# Designing a minibinder against a bacterial polymer-forming cytoskeletal protein

Target sequence: MANTTIGSSIVIEGEITSQEAVVVQGTVKGKIETSQSVFVENSATVEADVTGESVEVSGNVTGNVDAQTRVEIKAEGSMVGDVKSPRILIADGARYKGSIDMGQ

Starting minibinder: SKYHLVMGETDVYLVEIEPDGSMRYVRKPRSKVDFLPPSLVWEPAEDMPDFVRERAEAFLAAQ

The predicted pose of the binder on its target:
């Protein structure tokens, strides 16, 4: 599986568009859009709107998330914003504030 | 449909507010939360815990 990794020392202000999985370990402000999965690792800070096939949050996300299949917030993850996804998984310990649209 | 999420000490609540102001909710234990619409079991507002109702009403008032 090919992916694009934004290392922990990287700060991007702008828009990331990809056809690969995107792994965020650093800081992204703006927008992340991919046709595949987005992984926000526990070292990451994302102040962006995120669009992907699935989105997994283990770090910090502020912004709106649009996932085609699912959003999962892991135990160390924190998110503030609205989620659009047919399925939402929230682990014990995860923090989430916002509204959820499951496309009904 | 758009829902408001309320996190309690032991449970997570998904609240739906209808256009006419009526509410219903789904309650799941915090240790395992998987919201998927076909599996949601809606409960009437009459059974909603007071703190959940208060937070849902505060969210609505802030709109």
């Amino acid at each position: 599986m090919a992916n694009t990794t934004i290392g922990s020392s990287i700060v991007i202000e702008g828009e990331i568009t990809s056809q690969e999985a995107v792994v965020v370990q650093g800081t992204v402000k703006g927008k992340i859009e991919t046709s595949q999965s987005v992984f926000v690792e526990n070292s990451a800070t994302v102040e962006a709107d995120v669009t992907g096939e699935s989105v997994e949050v283990s770090g910090n996300v502020t912004g709106n998330v649009d996932a085609q299949t699912r959003v999962e917030i892991k135990a160390e993850g924190s998110m503030v914003g609205d989620v659009k996804s047919p399925r939402i998984l929230i682990a014990d310990g995860a923090r989430y504030k916002g509204s959820i649209d499951m496309g009904q | 449909s758009k829902y408001h999420l309320v996190m309690g000490e032991t449970d997570v609540y998904l609240v739906e507010i209808e256009p006419d102001g009526s509410m219903r909710y789904v309650r799941k234990p915090r240790s395992k939360v998987d919201f998927l619409p076909p599996s949601l079991v809606w409960e009437p507002a009459e059974d909603m815990p007071d703190f959940v109702r208060e937070r849902a009403e505060a969210f609505l008032a802030a709109q």

All structures here are computed, so every effect on binding is a prediction rather than a measurement.

## Candidate 1: L5F + D34F

What happens with phenylalanine at position 5 in the binder's first strand and position 34 in its fourth?

Result: The pair is expected to hurt, so the starting design remains the reference. L5 packs against the target's I90, Y96 and I100, while D34 forms a salt bridge with target R87 and touches L89. Phenylalanine cannot keep that charge pairing, and the candidate has no reliable placement.

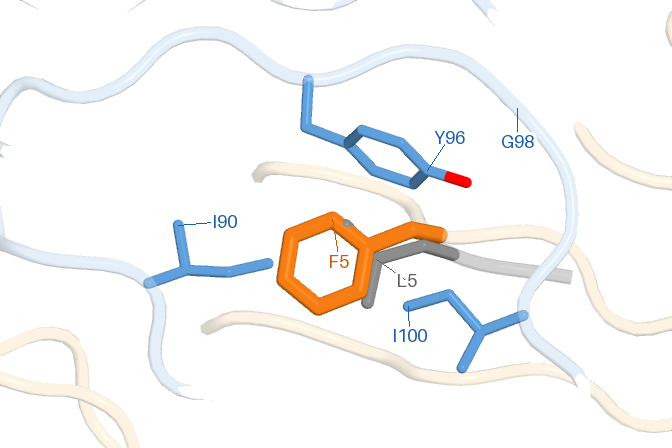
L5F near target I90, Y96, G98 and I100, with the old side chain gray, the new one orange and target residues blue. Here and below, any dashes link polar atoms that lie close in one sampled model; the text goes by what most predictions agree on, which may be fewer bonds.

## Candidate 2: S1N + Y3H

How do asparagine and histidine fare at the binder's N-terminus?

Result: They are expected to hurt and are dropped. In the reference, S1 and Y3 make backbone hydrogen bonds with target M102 and I100, respectively, and Y3 packs against M102. The new complex is uncertain; the more polar histidine may suit that methionine poorly.

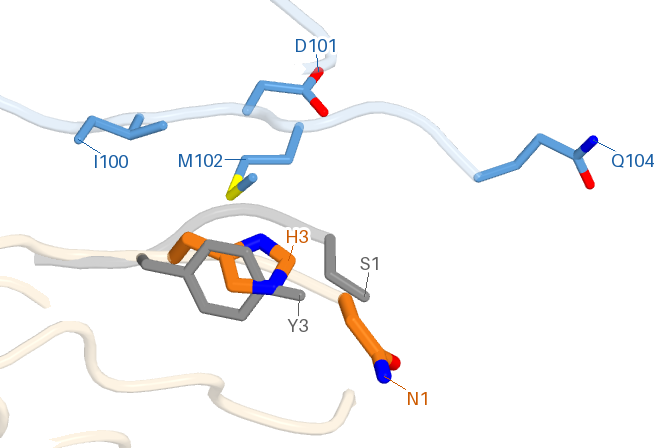
S1N + Y3H beside target I100, D101, M102 and Q104.

## Candidate 3: H4P + F35L + L36D

What follows from a proline in the first strand and two substitutions in the fourth?

Result: The set is expected to help greatly and becomes the reference. L35 keeps the backbone hydrogen bond to target I88 and packs on that residue, where F35 reached M102. D36, like the leucine before it, lies against target R87, whose positive charge may favor it, although no salt bridge appears. Position 4 still only grazes the target.

Elsewhere, binder L40 and F59 gain packing on target M102 and S99, while Y3 loses M102 and L5 loses I90. No single substitution can take the credit.

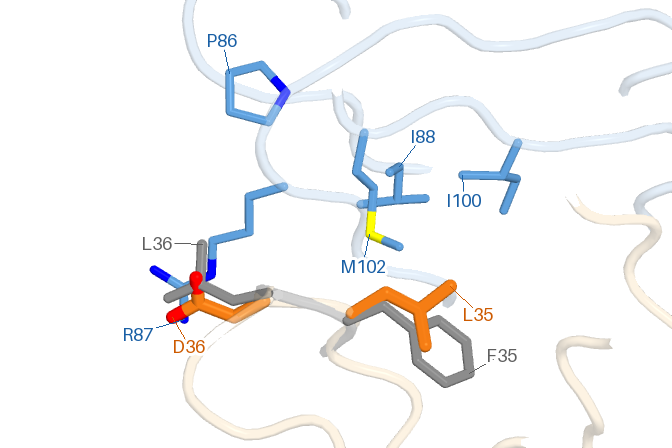
F35L + L36D among target P86, R87, I88, I100 and M102.

## Candidate 4: L35Y + D36Y

What do neighboring tyrosines do in the fourth strand?

Result: They are expected to hurt badly, and the reference stands. Y35 retains the backbone bond to target I88 but shifts its packing to I100. Y36 still touches target R87, now without a complementary charge. That loss, or the extra bulk, could be responsible.

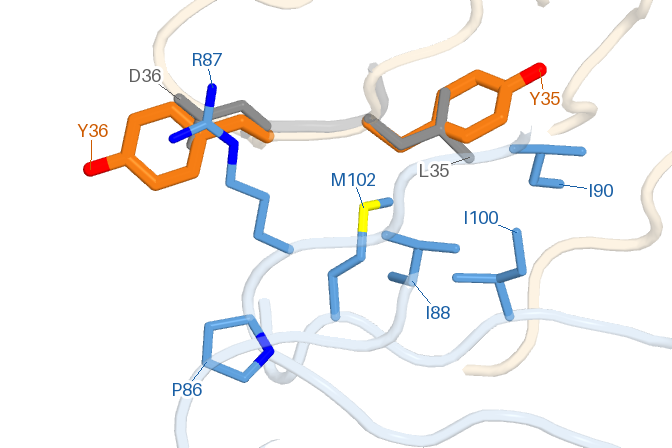
L35Y + D36Y near target R87, I88 and I100.

## Candidate 5: P19D + P37L

What comes of replacing two of the binder's loop prolines?

Result: This is expected to help, and both substitutions carry forward. P37 packs only on target M102, whereas L37 reaches P86, I88, I100 and M102 and forms a backbone hydrogen bond with P86. Leucine has the backbone NH that proline lacks, which plausibly allows the bond.

Binder S1 also gains backbone bonds to target M102 and G103, though L5, L35 and D36 lose some packing. Position 19 makes no lasting target contact either way, so 37 is the likelier contributor, but it is not tested alone.

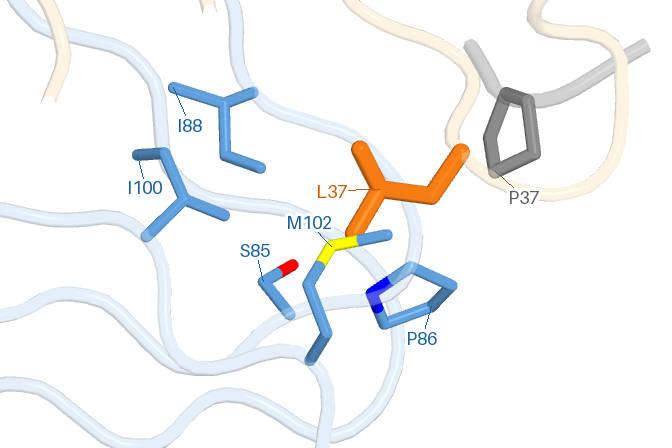
P37L beside target P86, I88, I100 and M102.

## Candidate 6: V33F + L35K

How does the fourth strand respond to an aromatic ring and a positive charge?

Result: A large loss is expected, so neither is kept. V33 packs on target I90 and bonds to its backbone, and L35 pairs with I88. The candidate cannot be placed with confidence. Phenylalanine may crowd I90, and lysine brings charge to a hydrophobic patch.

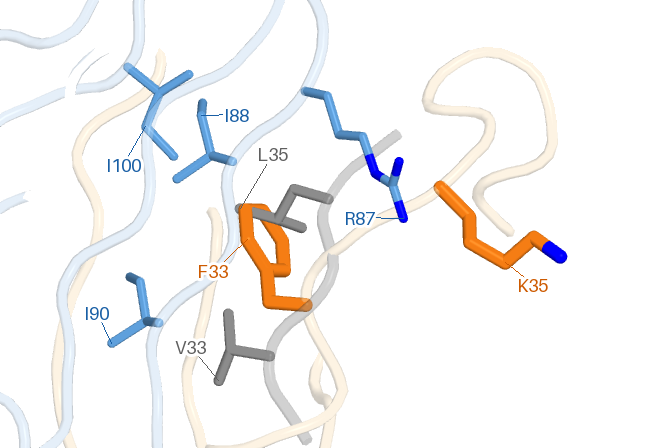
V33F + L35K near target R87, I88, I90 and I100.

## Candidate 7: Y3E + R30Q

What if binder position 3 turns acidic and loop position 30 turns neutral?

Result: The change is expected to hurt severely and is discarded. In the reference, Y3 packs on target M102 and R30 hydrogen-bonds to the backbone of A91 and A94. No dependable complex emerges. Glutamate is a poor partner for methionine, and the shorter glutamine may miss those bonds.

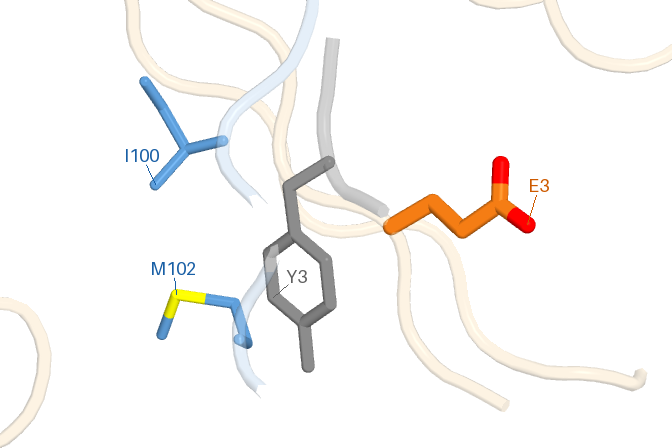
Y3E laid onto the reference's pose beside target I100 and M102.

## Candidate 8: Y3I + L14I

How does isoleucine do in the binder's first and second strands?

Result: These substitutions are expected to hurt greatly, leaving the reference unchanged. Y3 contacts target I100 and M102, and L14 packs on I100, but the candidate's binding mode is unresolved. Isoleucine is hydrophobic too, so its branching next to the backbone may be the difficulty.

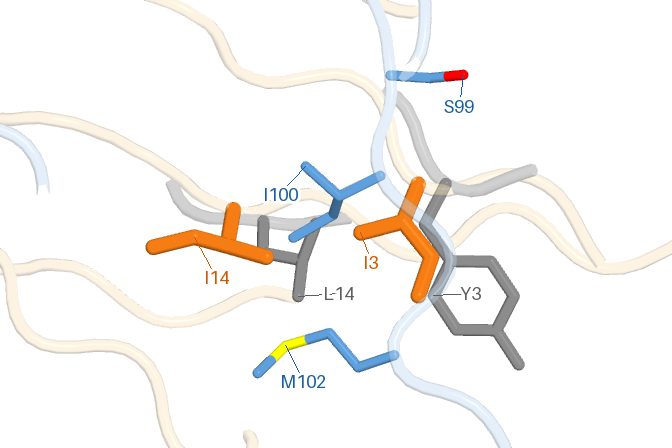
Y3I + L14I near target S99, I100 and M102.

## Candidate 9: L35V + L37A + F59Y

What happens when two leucines shrink and a helix residue gains a hydroxyl?

Result: The trio is expected to hurt badly and is set aside. A37 only brushes target P86 and M102, losing leucine's broad packing and its backbone bond. Binder S1 loses its backbone bonds too. V35 adds packing on target I88 and M102, and Y59 adds a hydrogen bond to S99, but these gains apparently cannot compensate.

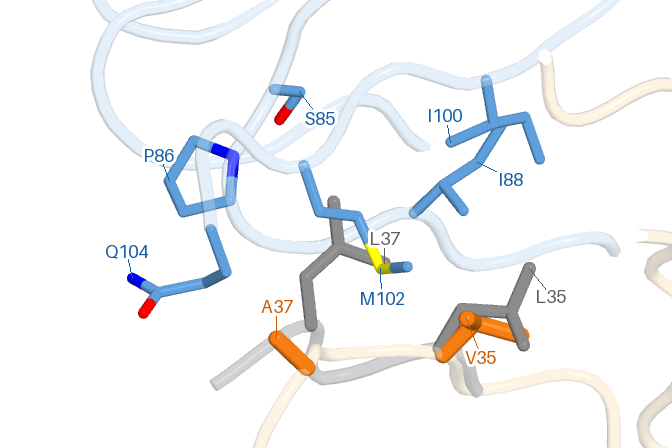
L35V + L37A among target P86, I88, I100 and M102.

## Candidate 10: L5I + L35A

What is the effect of a leucine isomer at binder position 5 and alanine at 35?

Result: Predicted binding suffers greatly, and the reference stays. L5 packs on target Y96 and bonds to the backbone of G98, while L35 pairs with I88. The candidate has no trustworthy placement. Altered branching or a gap left by alanine could disturb the fit.

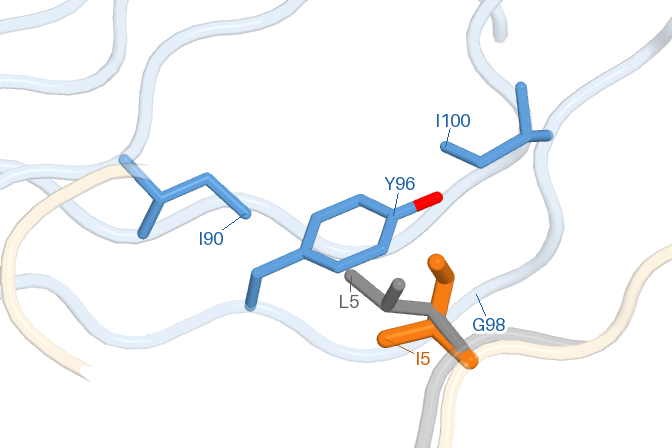
L5I laid onto the reference's pose near target I90, Y96, G98 and I100.

## Candidate 11: D34N + L35I

How do two near-equal-sized replacements fare in the fourth strand?

Result: They are expected to hurt substantially and are not retained. Asparagine lacks the charge behind D34's salt bridge to target R87, and isoleucine reshapes the residue paired with I88. With the complex uncertain, either could be at fault.

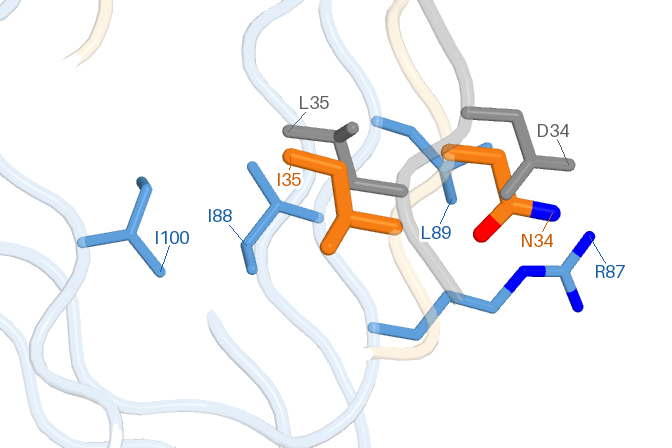
D34N + L35I laid onto the reference's pose beside target R87, I88 and L89.

## Candidate 12: L35F + P38D

What follows from restoring F35 and putting aspartate in the loop after it?

Result: This pair is expected to hurt greatly, so the reference holds. F35 keeps the backbone bond to target I88 and adds packing on M102. D38 loses proline's faint contact with target P86, and binder S1 loses its backbone bonds. These shifts do not clearly explain so large a drop.

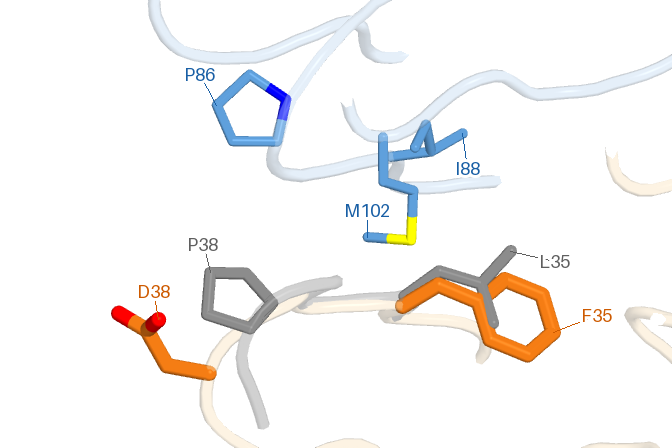
L35F + P38D near target P86, I88 and M102.

## Candidate 13: Y3M + L37F

What happens when two binder residues touching target M102 change together?

Result: The substitutions are expected to help, giving a new reference. M3 preserves tyrosine's backbone bond to target I100 and its packing on M102. F37 keeps the bond to P86 and packs on M102 and Q104, giving up leucine's packing on P86, I88 and I100.

Binder L5, D36 and L40 regain contact with target I100, R87 and M102, respectively, while S1 loses its backbone bonds. Flexible methionine and a flat ring may fit around M102 better, though their contributions cannot be separated.

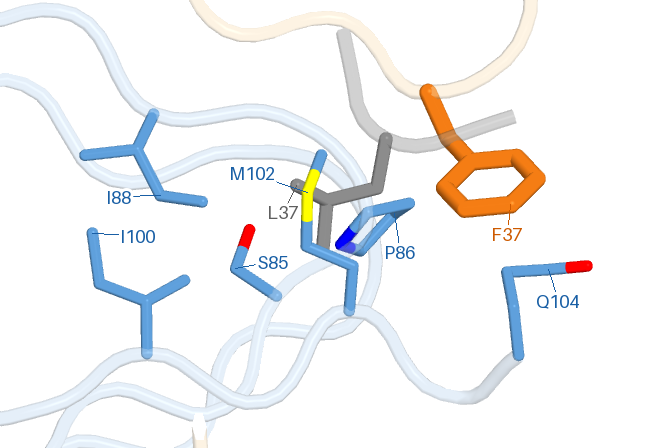
L37F among target P86, I88, I100, M102 and Q104.

## Candidate 14: S31H + L35W

How does the binder respond to larger rings at loop position 31 and strand position 35?

Result: They are expected to hurt sharply and are dropped. S31 only skims target D92, whereas L35 pairs with I88. No convincing complex forms in the model, possibly because tryptophan is too bulky there.

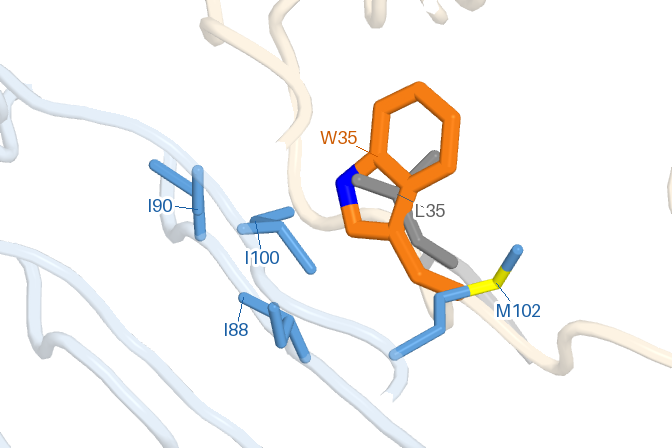
L35W near target I88, I90, I100 and M102.

## Candidate 15: M7L + L35M

What if methionine and leucine trade places between the first and fourth strands?

Result: The swap is expected to hurt greatly, and the reference remains. L7 packs on target Y96, which M7 scarcely reaches, and M35 keeps the backbone bond to I88. Binder K2 and L40 lose packing on target D82 and M102, but the contacts leave the size of the loss unexplained.

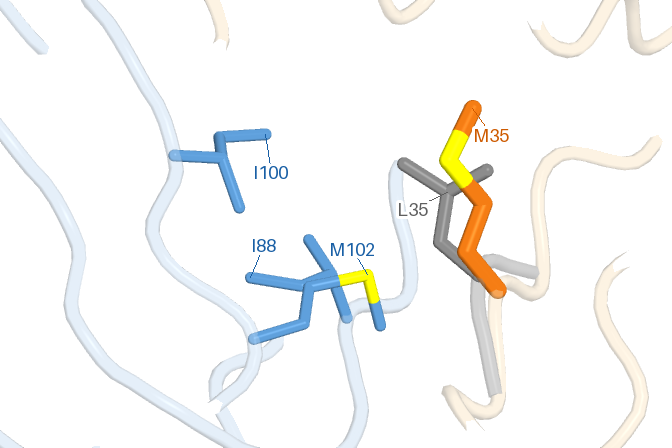
L35M beside target I88, I100 and M102.

## Candidate 16: R30L + F37M

What do leucine and methionine do at these binder loop positions?

Result: They are expected to hurt and are not carried forward. L30 cannot make arginine's hydrogen bonds to target A91 and A94, and only grazes that loop. M37 still packs on M102 and Q104 but loses the backbone bond to P86. The missing hydrogen bonds are a plausible cause.

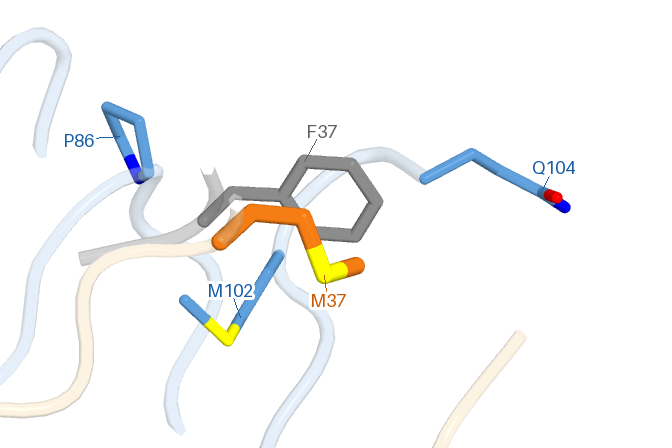
F37M near target P86, M102 and Q104.

## Candidate 17: K2Y + L5Y + L35F

How do three aromatic side chains fare along the interface?

Result: Together they are expected to hurt badly, so the reference is kept. Y2 packs on target D82 and D101 but forfeits lysine's salt bridge with D82. Y5 exchanges packing on I100 for I90, and F35 now touches I100. Both keep their backbone bonds, suggesting that the lost charge pair or the added bulk matters.

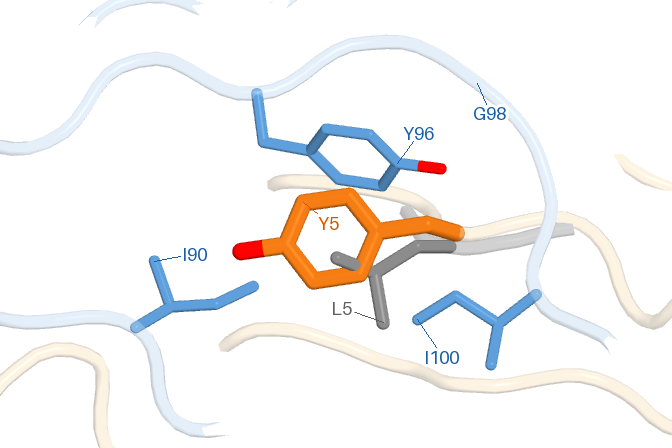
L5Y among target I90, Y96, G98 and I100.

## Candidate 18: V33E + L35F + F37E

What happens with glutamates flanking a phenylalanine at binder position 35?

Result: The combination is expected to hurt severely and is discarded. V33 packs on target I90, and F37 on M102 and Q104. Glutamates put charge at these largely nonpolar contacts, which may be why no reliable placement is found.

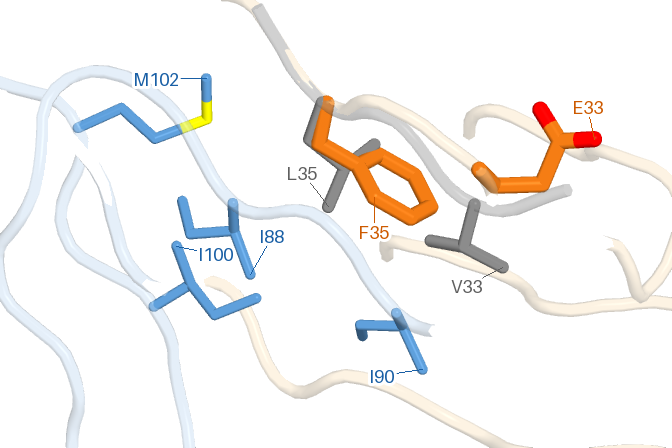
V33E + L35F near target I88, I90, I100 and M102.

## Candidate 19: L35R + F37L + F59I

What comes of arginine at binder position 35, with two phenylalanines made aliphatic?

Result: This set is expected to hurt greatly, and the reference stands. L35 pairs with target I88, F37 packs on M102 and Q104, and F59 rests on S99; the candidate's contacts are uncertain. Since leucine serves at 37 in an earlier reference, suspicion falls more on R35 or I59.

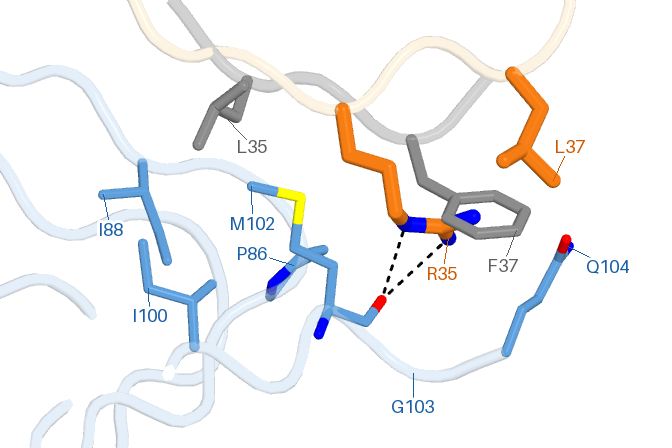
L35R + F37L near target P86, I88, I100 and M102.

## The final design

Candidate 13 is the best overall, with a confidently modeled interface and far better predicted binding than the start. It carries Y3M + H4P + P19D + F35L + L36D + P37F.

Final sequence: SKMPLVMGETDVYLVEIEDDGSMRYVRKPRSKVDLDFPSLVWEPAEDMPDFVRERAEAFLAAQ

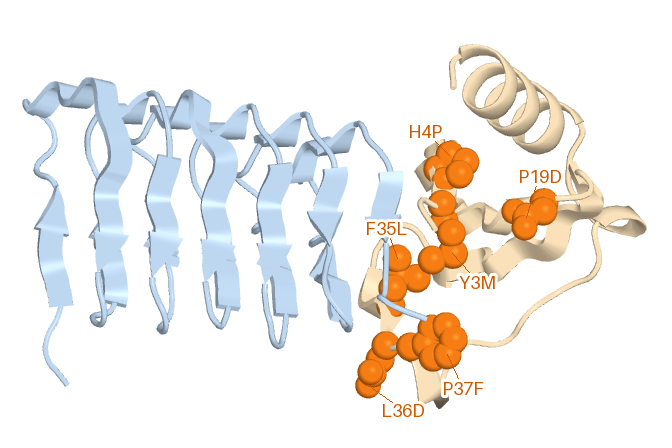
The final complex, with the target pale blue, the binder pale orange and side chains that differ from the start as orange spheres.

## What this target wants from a binder

The predictions favor backbone pairing along two stretches of the target. Binder residues 3 and 5 bond to target I100 and G98, while 33, 35 and 37 bond to I90, I88 and P86.

Hydrophobic side chains fill in around these bonds: methionine or tyrosine at 3, leucine at 5 and 14, valine at 33, and phenylalanine or leucine at 37. Binder L40 and F59 add packing on target M102 and S99. Leucine is favored at 35, where every candidate replacing it fares far worse, though always with other substitutions alongside.

Charged residues are favored where they have partners: binder K2 with target D82, D34 and D36 beside R87, and R30 with the backbone of A91 and A94. The predictions argue against removing those interactions, placing charge at 3, 33, 35 or 37, putting large rings at 5 or 35, or shrinking 37 to alanine. Because the substitutions come in groups, these preferences remain inferences.